# Substitutions in a nanobody against flagellin

The target is flagellin from Alphaproteobacteria, possibly a single domain of it.

Target sequence: MLSRAKPRDAYRQASFDARLLGSSRDELVLFCLEDFIDNLGQLELADRRFDHAARSRAITRCVTALTALELGIDRSAEMGATLAQFYGSAKNTLLNSIRQTDQGSVDSMKADFGDIANAFRQAMSG

Starting nanobody, numbered sequentially along the chain: EVQLVESGGGLVQPGGSLRLSCAASGFNFDGSYMSWVRQAPGKGLEWVAVINPVSLIIDYVDSVKGRFTISRDNAKKSLYLQMNSLRAEDTAVYYCARTYRGYRTGTYVIDVRGQGTLVTVSS

The two are predicted to dock like this:
Amino acid sequence: MLSRAKPRDAYRQASFDARLLGSSRDELVLFCLEDFIDNLGQLELADRRFDHAARSRAITRCVTALTALELGIDRSAEMGATLAQFYGSAKNTLLNSIRQTDQGSVDSMKADFGDIANAFRQAMSG
Amino acid sequence: EVQLVESGGGLVQPGGSLRLSCAASGFNFDGSYMSWVRQAPGKGLEWVAVINPVSLIIDYVDSVKGRFTISRDNAKKSLYLQMNSLRAEDTAVYYCARTYRGYRTGTYVIDVRGQGTLVTVSS
């Protein structure tokens, strides 16, 4: 029997289609939030390595995750407008960073989106 | 080059009001956290207020809550501080500051500030 990946690795390796079909709306949102944060990390790594192709891919994946998050917003909830503004601001920041990265803005986005992910985890638990 | 230019300081009586402004240039203002900090005579810098890029995360030092309001206008690249019910202890040089959140610490870190505008609250 081959060993299984750690739970965190299995989460990342899970088929996107299978998770979409079997997951609650909040679980899909949390997946996209964590994917966005992971790709911010890839952006930082690409910057440190001066790897322009990896940098472009990381930015594209960040924007793709933000677009998926925007599409998943519950428009009837009061939180919906707040989330839309957060996602839009992050997208604009990344698009303005295509030529050069502002590390302070990346740190702020990782902190903010980490807080958003924690709020979704708490709501799902409670 | 990053530039932050404060204005609107002056002499005001206790209980009075002032509105500070800050014109920003040379960086992505729309994507940056921004803060007001102040330095009273003979004291260190004190963090007064912080606002995120879209005006949805706002925080204040306890001594000014309910009296001060931070705001921003991204189209004008401007930051504001409305100060009401001013007290003598609000006397300070007020600085506009570009800010970010430290990811691991969660704390606010100031990386650039302006030259400041003096607010004097005196009878």
């Amino acid at each position: 029997m081959l060993s299984r990946a750690k739970p965190r690795d299995a989460y990342r390796q899970a088929s996107f289609d299978a998770r979409l079909l079997g997951s609650s709306r909040d679980e899909l949102v949390l997946f996209c939030l964590e994917d966005f944060i992971d790709n911010l990390g890839q952006l930082e790594l690409a910057d440190r390595r001066f790897d322009h192709a990896a940098r472009s891919r990381a930015i594209t994946r960040c924007v793709t995750a933000l677009t998926a998050l925007e599409l998943g917003i519950d428009r009837s909830a009061e939180m919906g407008a707040t989330l839309a503004q957060f996602y839009g601001s992050a997208k604009n920041t990344l698009l303005n960073s295509i030529r050069q990265t502002d590390q302070g803005s990346v740190d702020s986005m990782k902190a903010d989106f980490g807080d958003i992910a924690n709020a979704f985890r708490q709501a799902m638990s409670g | 080059e990053v530039q932050l230019v404060e204005s609107g300081g002056g002499l005001v009586q206790p209980g009075g009001s002032l509105r500070l402004s800050c014109a920003a240039s040379g960086f992505n203002f729309d994507g940056s956290y921004m803060s007001w900090v102040r330095q009273a005579p003979g004291k260190g810098l004190e963090w007064v207020a912080v606002i995120n890029p879209v005006s949805l995360i706002i925080d204040y030092v306890d001594s000014v809550k309910g009296r001060f309001t931070i705001s921003r206008d991204n189209a004008k690249k401007s930051l504001y501080l409305q100060m009401n019910s001013l007290r003598a202890e609000d006397t300070a040089v007020y600085y506009c500051a570009r800010t970010y959140r430290g990811y691991r610490t969660g704390t606010y870190v100031i990386d650039v500030r302006g030259q400041g505008t003096l607010v004097t609250v005196s009878s």

All structures and outcomes here are computed predictions, with no affinity measurements behind them.

## 1. L56→I

What happens when L56 in the binder's CDR2 becomes its isomer, isoleucine?

The mutant ranks higher than the starting design and becomes the reference, the design on which further substitutions are made and judged. Both side chains rest against target T82, Q85 and F86, while binder Y103 loses its contact with target D107. Isoleucine's branching may fit this patch better, though the contacts alone do not explain the gain.

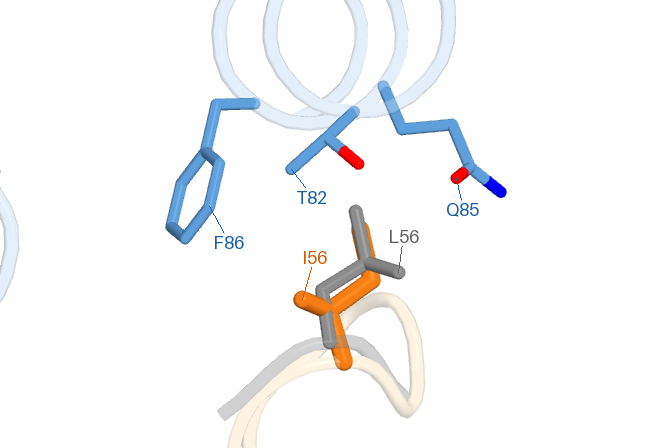
L56→I beside target T82, Q85 and F86, with the old side chain gray, the new one orange and target residues blue. These views use one predicted model apiece and draw its polar contacts as dashes; only those that persist from model to model count as bonds in the text.

## 2. S32→D

How does an acidic side chain fare in place of S32 in CDR1?

It is computed to be unfavorable, so S32 stays. Serine only grazes target D102 and S105. Aspartate hydrogen-bonds to S105 but brings its negative charge near D102. The binder shifts, losing the backbone hydrogen bond from its G31 to S105. Binder R98 gains a salt bridge to D102 and binder Y100 meets S105, but these apparently cannot offset the repulsion and the lost bond.

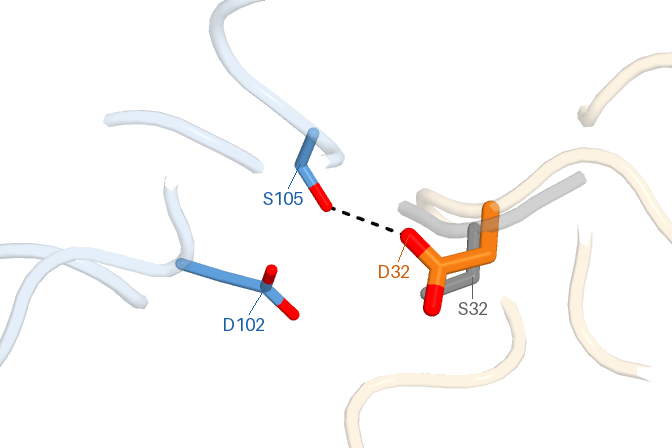
S32→D with target D102 and S105.

## 3. Y100→L

What follows when leucine replaces Y100 in CDR3?

The mutant ranks far lower and is dropped. The tyrosine lies against target G104, whereas the leucine mutant has no reliably predicted binding position. Glycine leaves the helix backbone exposed, which may suit a flat ring better than a branched side chain.

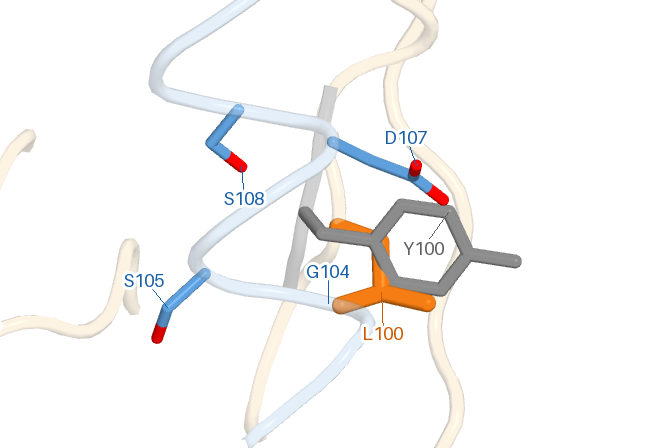
Y100→L overlaid on the reference pose, with target G104, S105, D107 and S108.

## 4. Y100→R

How does arginine do at the same binder position?

It is far inferior by the score, and Y100 remains. Arginine could in principle pair with nearby target D107, but no dependable complex emerges. Length and positive charge seem a poor substitute for a ring over target G104.

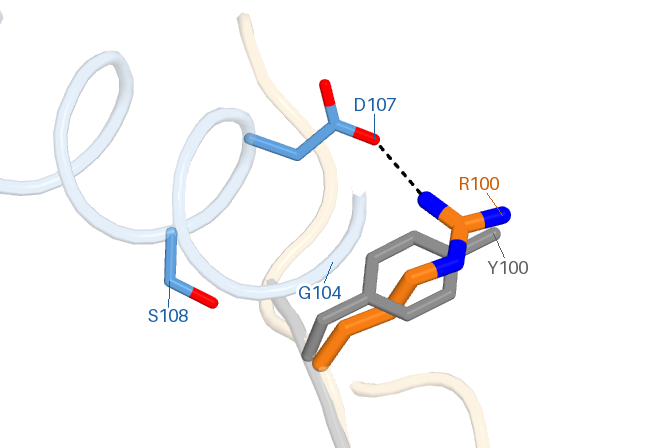
Y100→R with target G104, D107 and S108.

## 5. Y33→T

What is the effect of exchanging Y33 in CDR1 for threonine?

The substitution is computed to be strongly unfavorable and is discarded. Y33 presses against target S108 and D112 and hydrogen-bonds to the latter. With threonine, the binder's placement becomes uncertain. Threonine also carries a hydroxyl, but probably lacks the reach and packing surface that the ring supplies.

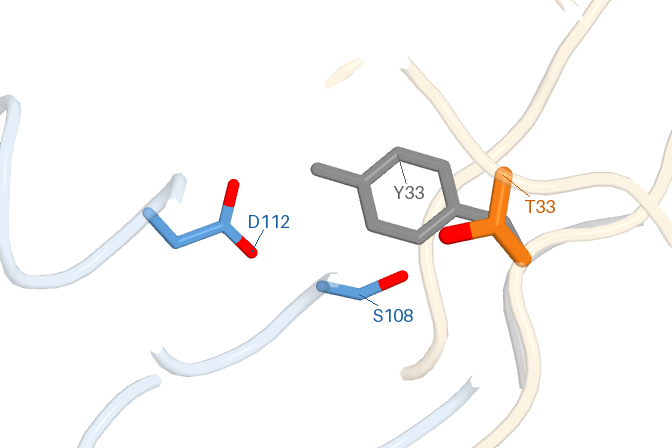
Y33→T overlaid on the reference pose, with target S108 and D112.

## 6. V54→M

How does methionine compare with V54 in CDR2?

It ranks lower, so valine is kept. Valine only brushes target Q85 and S89. Methionine settles against S89, but binder I57 loses its contact with target F86, suggesting that the longer side chain disturbs the loop's fit.

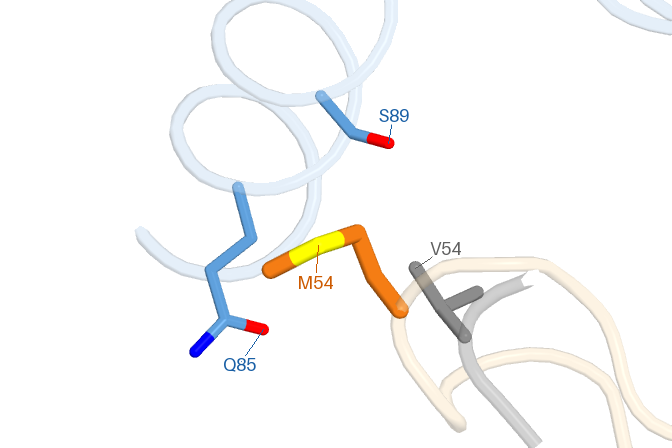
V54→M with target Q85 and S89.

## 7. G31→L

What happens when G31 in CDR1 acquires a leucine side chain?

The mutant is far inferior by the score and is set aside. The glycine backbone hydrogen-bonds to target S105, while the leucine mutant cannot be placed with confidence. A backbone this close to the target probably leaves little room for added bulk.

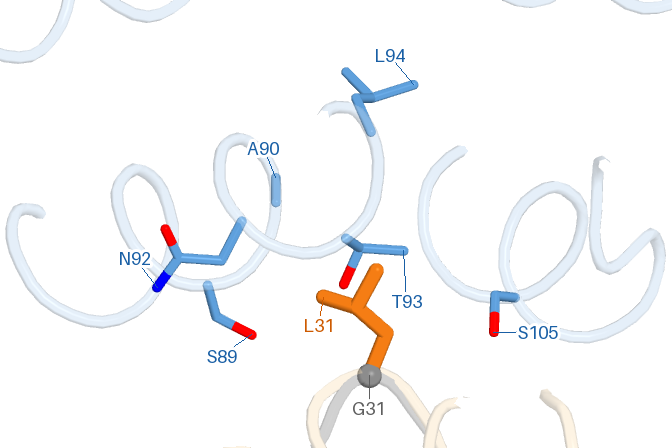
G31→L overlaid on the reference pose, with target residues including S89, T93 and S105.

## 8. I56→N

How does asparagine fare in place of the binder's I56?

It ranks far lower, and isoleucine stays. The packing against target T82, Q85 and F86 gives way to an uncertain binding arrangement. Asparagine is similar in size but polar, so this patch likely calls for a hydrophobic partner such as leucine or isoleucine.

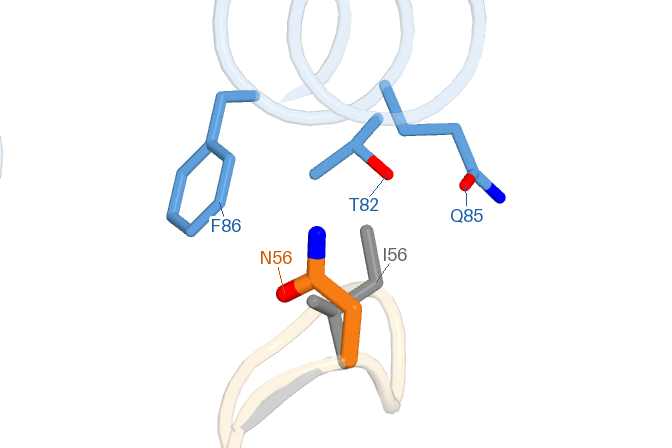
I56→N overlaid on the reference pose, with target T82, Q85 and F86.

## 9. G102→L

What does leucine do in place of G102 in CDR3?

The mutant ranks about level with the reference and is not adopted. Glycine skims target A111, and leucine only skims A111 and D107. The backbone of binder Y103 gains a hydrogen bond to D107, without evident benefit. The leucine itself seems to find little to pack against.

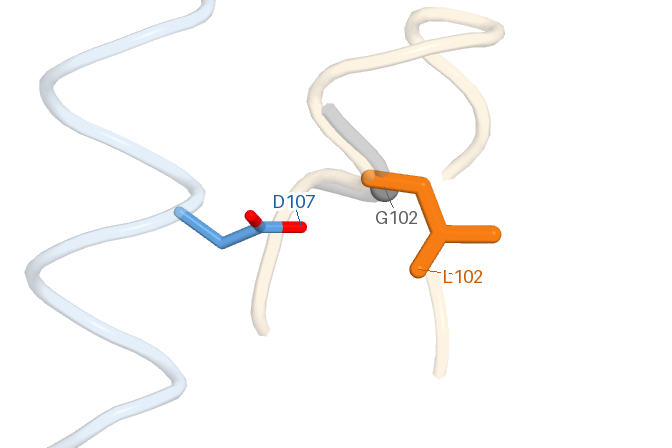
G102→L near target D107, with the old binder overlaid on the new pose.

## 10. S32→Y and I57→T

What comes of combining S32→Y in CDR1 with I57→T in CDR2?

The pair is computed to be favorable, and both enter the reference. Where serine hardly reaches the target, Y32 hydrogen-bonds to target D102 and lies against D102 and G104. T57 gives up isoleucine's contact with target F86 and finds no consistent partner, and the binder shifts. The tyrosine contacts are a plausible source of the gain, but neither substitution is tested alone.

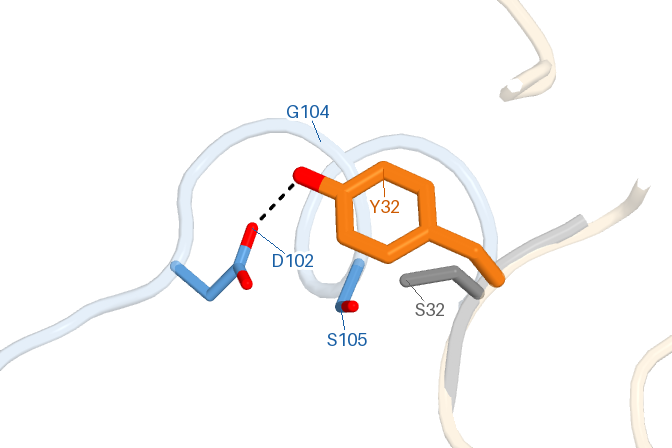
S32→Y with target D102, G104 and S105.

## 11. Y33→L

How does leucine compare with the binder's Y33?

It is far inferior by the score, so tyrosine is retained. No trustworthy arrangement replaces the contacts with target S108 and D112. Since neither threonine's hydroxyl nor leucine's hydrophobic bulk suffices, the site may need the ring and its hydrogen bond together.

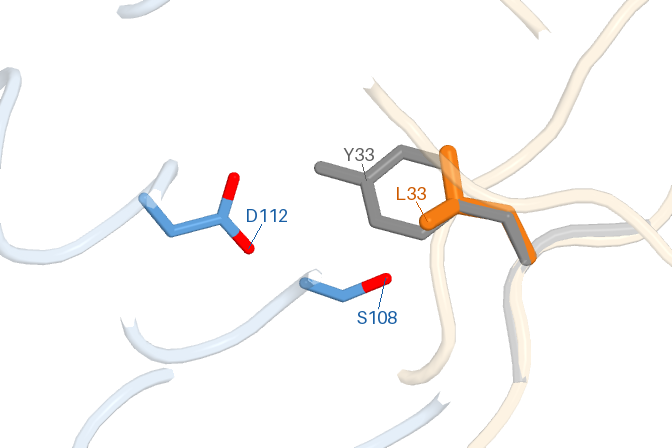
Y33→L overlaid on the reference pose, with target S108 and D112.

## 12. V54→L

What happens when the binder's V54 is lengthened to leucine?

The substitution is computed to be unfavorable and is not kept. Valine now rests against target Q85, and leucine extends that packing to F86 and S89. The added contacts do not explain the decline, although the methionine result also suggests a preference for a compact residue.

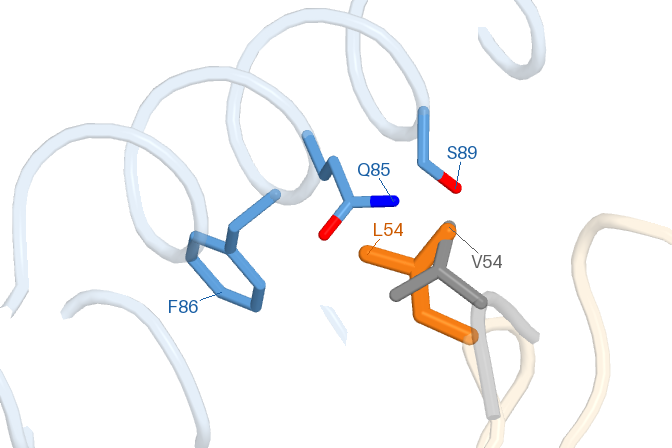
V54→L with target Q85, F86 and S89.

## 13. Y100→D

What is the effect of aspartate in place of the binder's Y100?

The mutant ranks far lower, leaving the reference unchanged. Tyrosine here covers target G104 and D107, while aspartate yields no convincing placement. Repulsion from D107 may contribute, but loss of the ring is what this mutant shares with the leucine and arginine versions.

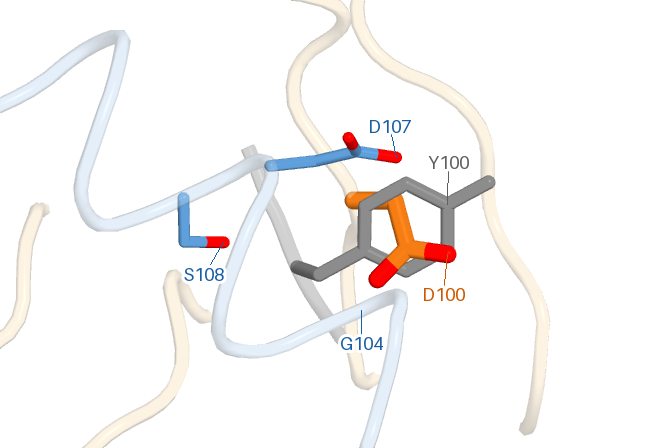
Y100→D with target G104, D107 and S108.

## 14. G102→K

How does lysine fare in place of the binder's G102?

It is superior by the score and joins the reference. Like glycine, it makes only glancing contact with target A111, but binder R101 gains a backbone-to-backbone hydrogen bond with target S108. Lysine may adjust the loop or complement the acidic target helix. Charge would account for leucine's lack of effect, though lysine forms no modelled salt bridge.

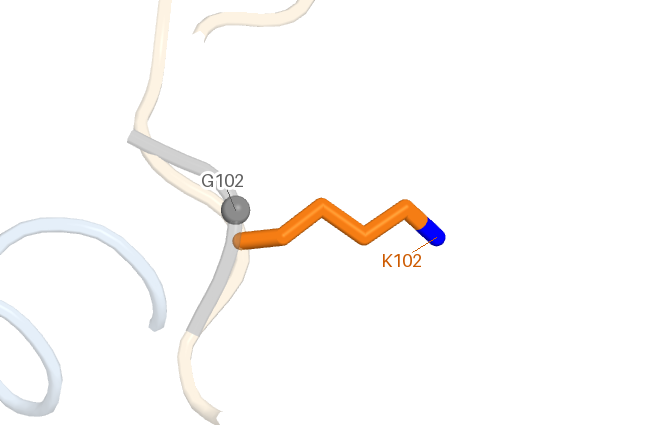
G102→K, with no target residue close enough to draw.

## 15. P53→V

What follows when valine replaces P53 in CDR2?

The mutant is inferior by the score, and proline stays. Both residues scarcely reach target S89, and binder G31 gains a backbone hydrogen bond to target S105, so the contacts leave the result unexplained. Proline's rigidity may help shape the loop.

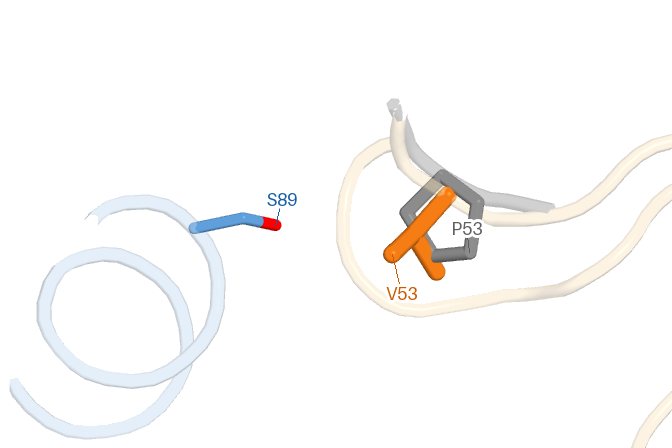
P53→V with target S89.

## 16. Y32→R

How does arginine compare with Y32 in CDR1?

The mutant ranks higher and becomes the reference. Arginine keeps the packing against target G104 and replaces the hydrogen bond to target D102 with a salt bridge. Binder G31 also recovers its backbone hydrogen bond to target S105. Together with the aspartate result, this points to charge complementarity at position 32.

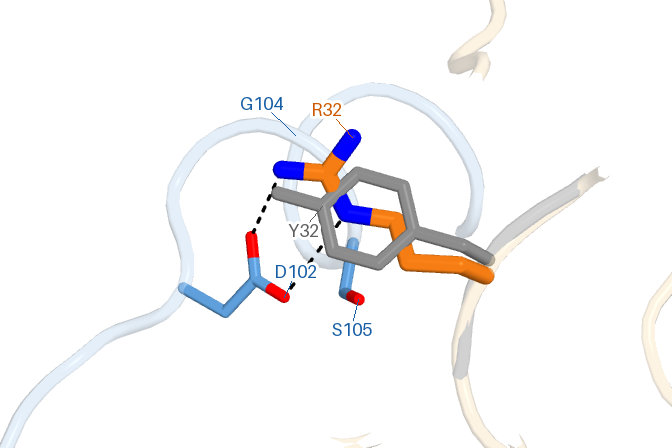
Y32→R with target D102, G104 and S105.

## What this target wants from a binder

The best design overall carries S32→R, L56→I, I57→T and G102→K. It ranks far higher than the start, and its interface is predicted with confidence.

Final sequence: EVQLVESGGGLVQPGGSLRLSCAASGFNFDGRYMSWVRQAPGKGLEWVAVINPVSITIDYVDSVKGRFTISRDNAKKSLYLQMNSLRAEDTAVYYCARTYRKYRTGTYVIDVRGQGTLVTVSS

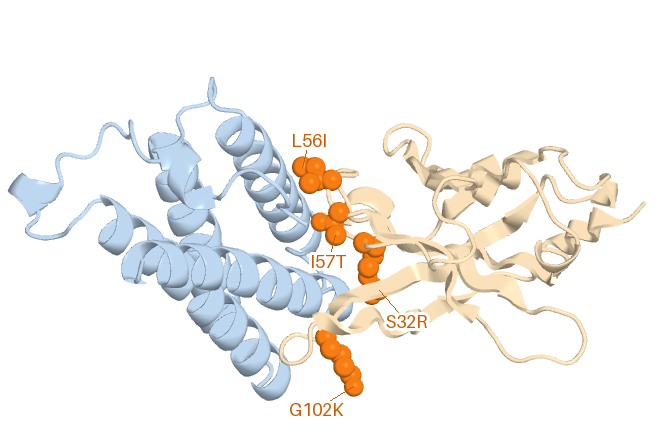
The final complex, with the target pale blue, the binder pale orange and side chains that differ from the start as orange spheres.

The predictions favor tyrosines at binder positions 33 and 100, facing the target helix from G104 to D112. They also favor glycine at 31, arginine at 32 opposite target D102, and hydrophobic isoleucine at 56 against target T82, Q85 and F86. Proline at 53, compact valine at 54 and lysine at 102 each outrank the alternatives tried.

Binder R101 forms salt bridges with target D112 and D115, while binder N28 and Y103 rest against target N96 and K110, respectively. None of these three is varied, so their preferences are untested. Binder T57 ends up hydrogen-bonded to the backbone of target M1, but its own contribution is unknown.

The predictions argue most strongly against replacing Y33 or Y100, adding bulk at 31 or making 56 polar. They also disfavor a negative charge at 32, valine at 53 and longer side chains at 54, even ones that touch more of the target.